# Shaping a nanobody against a Nocardia phosphopantetheine-binding protein

We start with a 125-residue nanobody that rests its CDR2 and CDR3 loops against our target, a phosphopantetheine-binding protein from Nocardia. All the structures and binding effects we discuss come from prediction, not laboratory measurement.

The target, possibly one domain of the protein: MANETPTFHIVRQRLSEVLQIDETAIEPEAMLLALPGVDSLRLVEVVVRVENDLGVSLLNQEESLLKVRTVADLADLAELTERSR

The starting binder: QVQLQESGGGLVQAGGSLRLSCAASGGTISSYNMGWFRQAPGKEREFVAASRQRYGSAYYADSVRGRFTISRDNAKNTVYLEMNSLKPEDTAVYYCAAVRAGSFGLEYPDDYDFWGQGTQVTVSS

Modelled complex:
Amino acid sequence: MANETPTFHIVRQRLSEVLQIDETAIEPEAMLLALPGVDSLRLVEVVVRVENDLGVSLLNQEESLLKVRTVADLADLAELTERSR
Amino acid sequence: QVQLQESGGGLVQAGGSLRLSCAASGGTISSYNMGWFRQAPGKEREFVAASRQRYGSAYYADSVRGRFTISRDNAKNTVYLEMNSLKPEDTAVYYCAAVRAGSFGLEYPDDYDFWGQGTQVTVSS
């Protein structure tokens, strides 16, 4: 994936850390709920860590979060939120 | 405003293959996320595949994963849908769609701003 962003790398790193999986297993279009070791509490922890890294609020964006299915969706939401703050 | 025109549809026997093309004008596909949708008679438009510009990645509906491939040719400003192992249930009008890169929720038709007029694919049993 030649043009991955700094925000994508942050999301992947936090997923790797919280889920204890190799970053190479975290492709952009991987389904978040299908990642090894995932559950809802761990995904909330990932989002909180991403919020803290970027200085943004994501968990309060209920409508946007309903559209997030893949790793790339989460990274794009975070990127869009960071750009609009 | 980007304008989209699909081509390559037709009649094919089950198990066959087709390649659809979506030629873009009035804008460059490198500025857009691109999607393919389809609509069978009497049904709602359903997601088929999307190409996310930011990561050079593709996302597929479960019903087509492993059989269909979305791709881009930036030099021709064209998006393709290669369809293999076609089934009668793939029969539909296929639409190309675009939205500015950076958008998410690529499987939702309401999030796309620009649409082609569609091309008919008919798969006989």

Numbering is sequential, with no antibody scheme. In CDR2, R52 forms salt bridges with the target's E29, D73 and D76, while R54 also pairs with D76 and Y55 lies against F8, P28 and A72. In CDR3, F104 covers a helical surface that includes the target's L77 and L80, and E107, Y108 and D111 meet its K67 and R69. Each mutant is made from, and compared with, the best design so far, the incumbent.

## 1. S57H/F104L

Introducing S57H/F104L sharply decreases predicted affinity, and no reliable pose emerges. In CDR2, S57 hydrogen-bonds to the target's E29, where histidine may be too bulky. In CDR3, leucine may cover less surface than the F104 ring. We cannot separate the two effects.

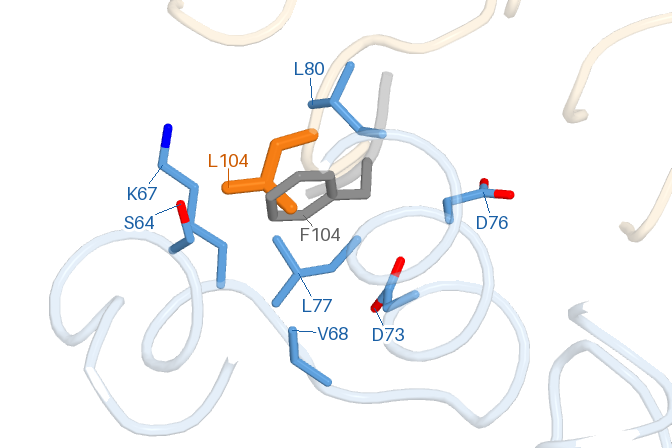
F104L, overlaid on the earlier pose near the target's K67, L77 and L80, with the old side chain gray, the new one orange and target residues blue. Each close-up shows one of several predicted models, with close polar atoms joined by dashes; the text counts only contacts that most of the models share.

## 2. Y59R

Relative to the incumbent, Y59R makes the modelled interaction neither stronger nor weaker. The tyrosine rests on the target's E29, M31 and T70. Arginine instead forms salt bridges with E29 and D73 and takes over the binder's R52 hydrogen bond to T70. The new charge pairs plausibly just offset the lost packing, and we keep tyrosine.

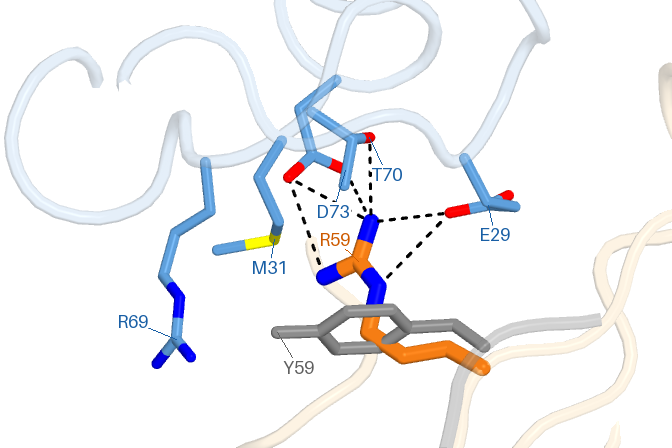
Y59R beside the target's E29, M31, T70 and D73.

## 3. R54Y/F104K/G105N

For R54Y/F104K/G105N, predicted affinity declines steeply, leaving no trustworthy pose. This mutant removes R54's salt bridge to the target's D76, puts a charge where F104 meets leucines, and adds a side chain where G105 skims K67 and D73. Any of these could be responsible.

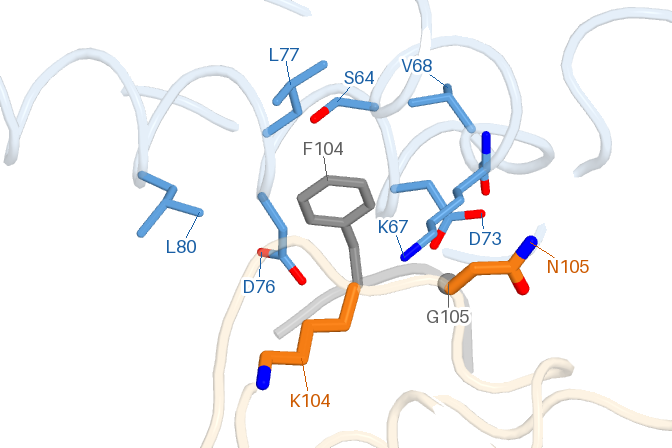
F104K and G105N, overlaid on the earlier pose near the target's K67, D73 and L77.

## 4. Y55S

The predicted effect of Y55S is a large loss of binding, with no dependable pose. Y55 lies against the target's E4, F8, P28 and A72 and hydrogen-bonds to D76. Serine keeps a hydroxyl, but is probably too short to do either job.

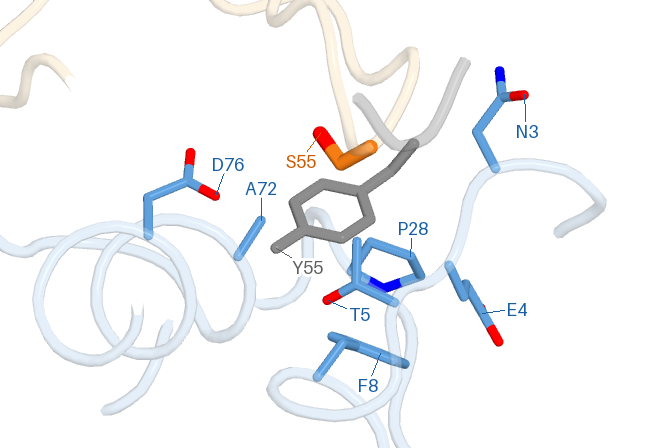
Y55S near the target's F8, P28, A72 and D76.

## 5. R52L/G56F/A58G

For R52L/G56F/A58G, we compute much weaker binding and obtain no clear pose. Leucine cannot reproduce R52's salt bridges to the target's acidic cluster, which makes it a natural suspect. However, G56 and A58, though making little or no contact, may shape CDR2, so the cause stays open.

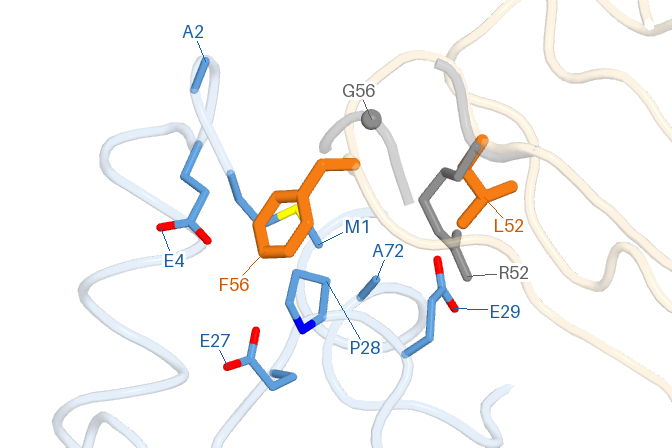
R52L and G56F, overlaid on the earlier pose near the target's P28, E29 and A72.

## 6. Y108F

Introducing Y108F increases predicted affinity, and this mutant becomes the incumbent. The CDR3 ring stays against the target's K67 but gives up its hydrogen bond to R69. Perhaps that bond never repaid the cost of taking the hydroxyl out of water; the contacts alone do not explain the gain.

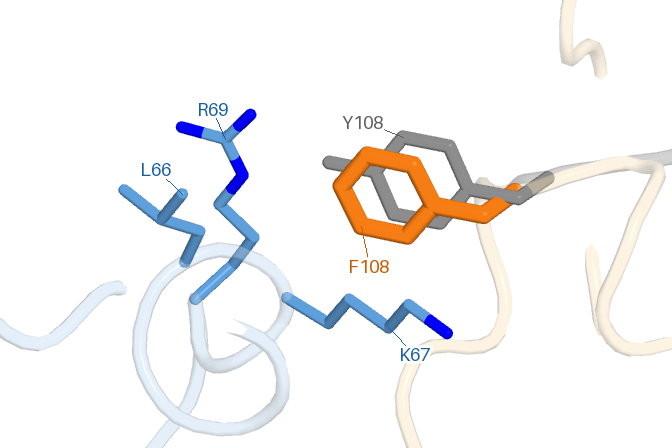
Y108F beside the target's L66, K67 and R69.

## 7. Y55Q

Against the new incumbent, Y55Q makes the predicted interaction far weaker, and the pose becomes uncertain. Glutamine reaches farther than serine and can hydrogen-bond, but it has no flat aromatic face to offer the target's F8 and P28.

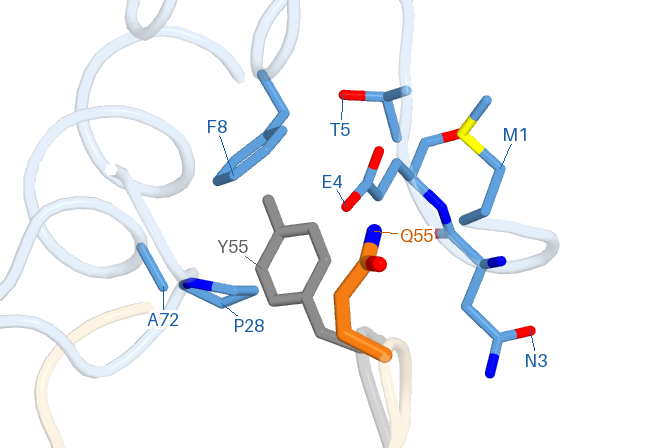
Y55Q, overlaid on the earlier pose near the target's F8, P28 and A72.

## 8. G56R/F104Y

For G56R/F104Y, predicted affinity improves, and we carry both substitutions forward. Y104 still rests on the target's K67, D73 and L77, trades contact with V68 and D76 for L80, and adds a hydrogen bond to S64. R56 only brushes the target's N3, where glycine had no lasting contact. The hydroxyl is an appealing explanation, but neither substitution is tested alone.

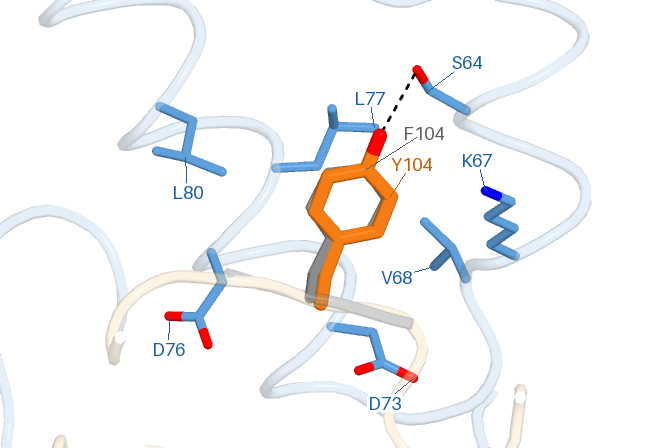
F104Y among the target's S64, K67, D73, L77 and L80.

## 9. Y55R

With Y55R, predicted binding falls drastically and no convincing pose remains. Arginine could in principle pair with the target's D76. Yet it fares like serine and glutamine, suggesting that the ring's fit against F8, P28 and A72 is what counts.

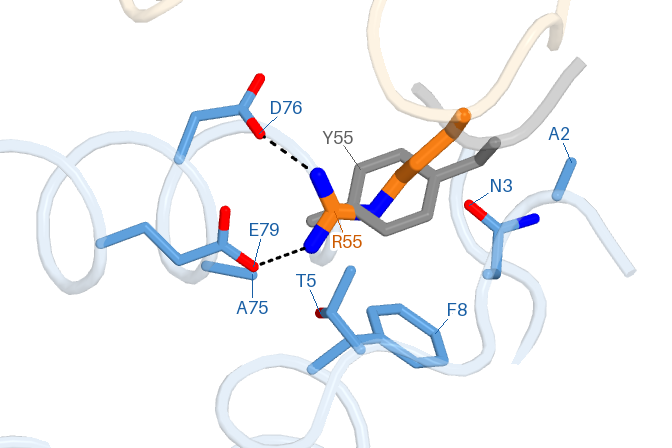
Y55R near the target's F8, D76 and E79.

## 10. R56G/Y104F/F108G

We compute far weaker binding for R56G/Y104F/F108G, with no settled pose. The first two substitutions simply restore the incumbent from mutant 6, which docks well. That points to F108G, which removes the ring lying on the target's K67 and R69.

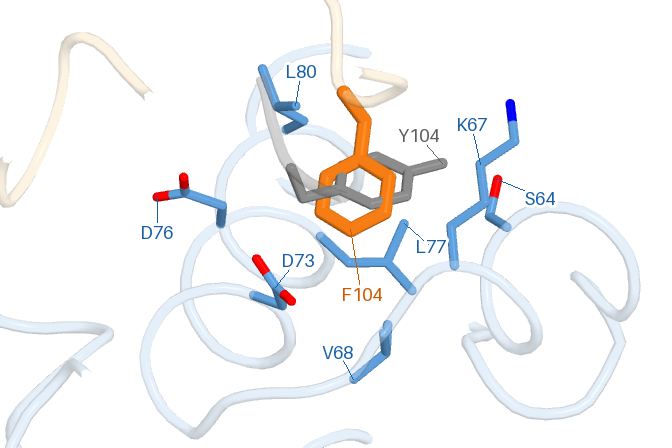
Y104F among the target's S64, K67, L77 and L80.

## 11. E107D

Introducing E107D leaves predicted affinity essentially unchanged. The shorter CDR3 side chain loses its packing against the target's R69 but keeps the salt bridge, so length seems to matter little. The incumbent stays.

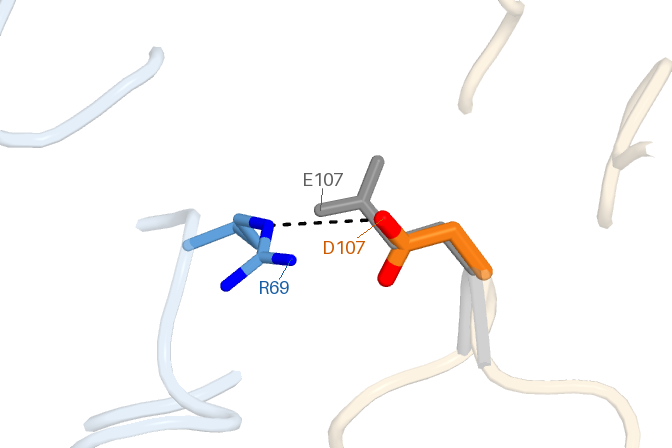
E107D beside the target's R69.

## 12. R54L

Relative to the incumbent, R54L greatly weakens the modelled interaction and yields no reliable pose. R54 touches the target's T5 and pairs with D76. Leucine cannot form that salt bridge, and this acidic stretch of helix probably favors a long, positively charged partner.

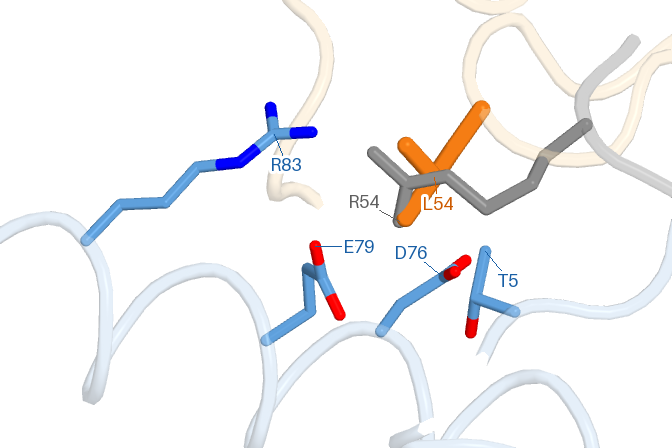
R54L near the target's T5, D76, E79 and R83.

## 13. Y104K

For Y104K, predicted affinity drops steeply, and the pose is again unresolved. Lysine might reach the target's D73, but it gives up the ring covering L77 and L80 and the hydroxyl bonded to S64. It may also be repelled by K67.

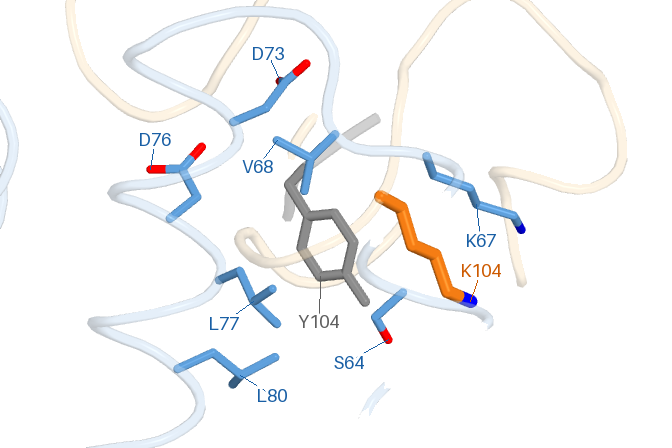
Y104K near the target's S64, K67, D73, L77 and L80.

## 14. F108L

F108L brings a large reduction in predicted binding. Phenylalanine lies on the target's K67 and R69, whereas leucine makes no lasting contact, and the binder's D111 stops packing against K67 too. Hydrophobicity alone seems insufficient: an aromatic face probably suits these long, positively charged side chains better.

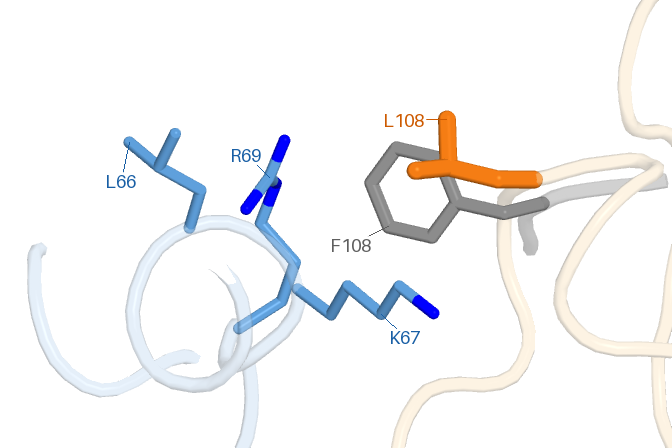
F108L near the target's L66, K67 and R69.

## 15. G102I/E107D/D111Q

For G102I/E107D/D111Q, we compute tighter binding, and all three substitutions enter the incumbent. Where glycine only grazes the target, I102 sits against D76, E79, L80 and R83. D107 keeps the salt bridge to R69, and Q111 replaces a salt bridge to K67 with a hydrogen bond.

Nearby, the backbone of the binder's S103 now hydrogen-bonds to D76, and that of G105 to K67's backbone. R54 gains a salt bridge to E79, while R52 loses its bridge to D76. Since E107D alone is neutral, the gain probably involves I102, Q111 or both.

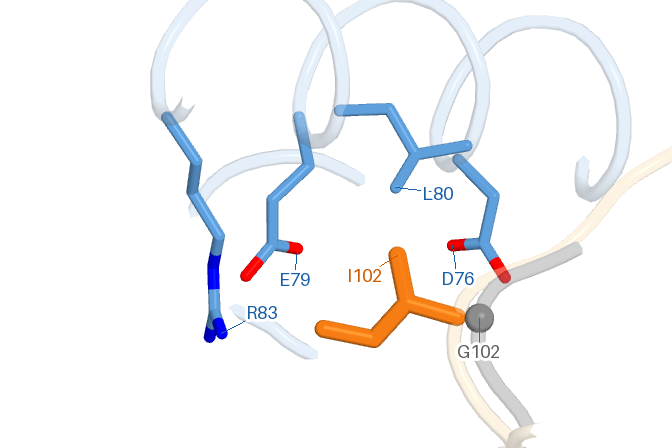
G102I beside the target's D76, E79, L80 and R83.

## 16. Y59G/Y104G/D107R

Introducing Y59G/Y104G/D107R greatly decreases predicted affinity. The glycines give up packing on the target's M31, L77 and L80, and R107 touches M31 and the like-charged R69. The binder also loses I102's contact with L80 and S103's backbone bond to D76. Removing the rings is a likely cause, but we cannot apportion the damage.

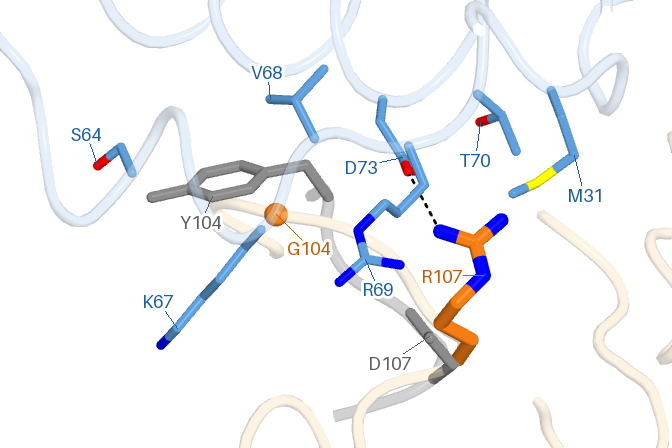
Y104G and D107R near the target's M31, S64, K67 and R69.

## 17. D107N

Relative to the incumbent, D107N leaves the predicted interaction about as strong. Asparagine hardly reaches the target's R69, and the binder's G105 loses its backbone bond to K67. Those contacts appear dispensable here, though we keep aspartate.

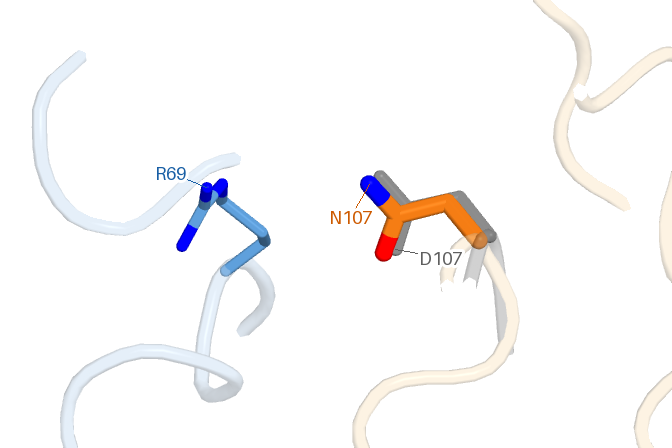
D107N beside the target's R69.

## What this target wants

Our best design is mutant 15, which carries G56R/G102I/F104Y/E107D/Y108F/D111Q. It is predicted to bind far better than the start, with a confidently modelled interface.

Its sequence: QVQLQESGGGLVQAGGSLRLSCAASGGTISSYNMGWFRQAPGKEREFVAASRQRYRSAYYADSVRGRFTISRDNAKNTVYLEMNSLKPEDTAVYYCAAVRAISYGLDFPDQYDFWGQGTQVTVSS

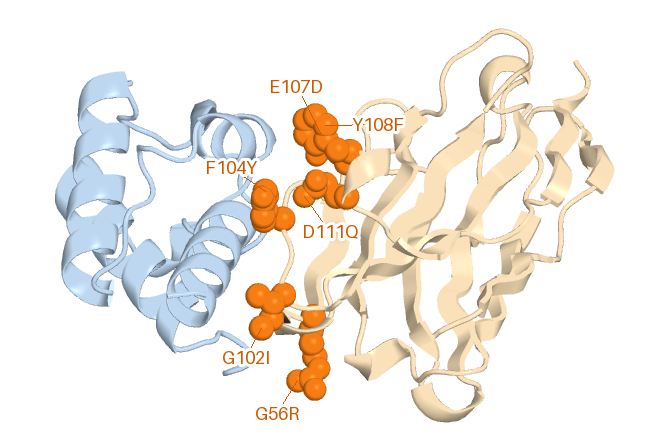
The final complex, with the target pale blue, the binder pale orange and side chains that differ from the start as orange spheres.

The predictions favor aromatic rings at three binder positions. Tyrosine at 55 fits the target's F8, P28 and A72 while bonding to D76. Tyrosine at 104 covers L77 and L80 while bonding to S64, although phenylalanine also serves. At 108, phenylalanine is preferred over tyrosine against K67 and R69.

Around these rings, the predictions favor arginine at 54, facing the acidic helix, and keeping R52 against the target's E29 and D73, though R52 is never changed alone. I102, which extends the packing toward L80, belongs to an improving combination, as do R56 and Q111. There is more freedom at 59, which accepts tyrosine or arginine, and at 107, which accepts glutamate, aspartate or asparagine.

What the predictions disfavor is losing the ring at 55, 104 or 108, even for a hydrophobic or charged replacement, and exchanging the charge of R54 for a greasy side chain.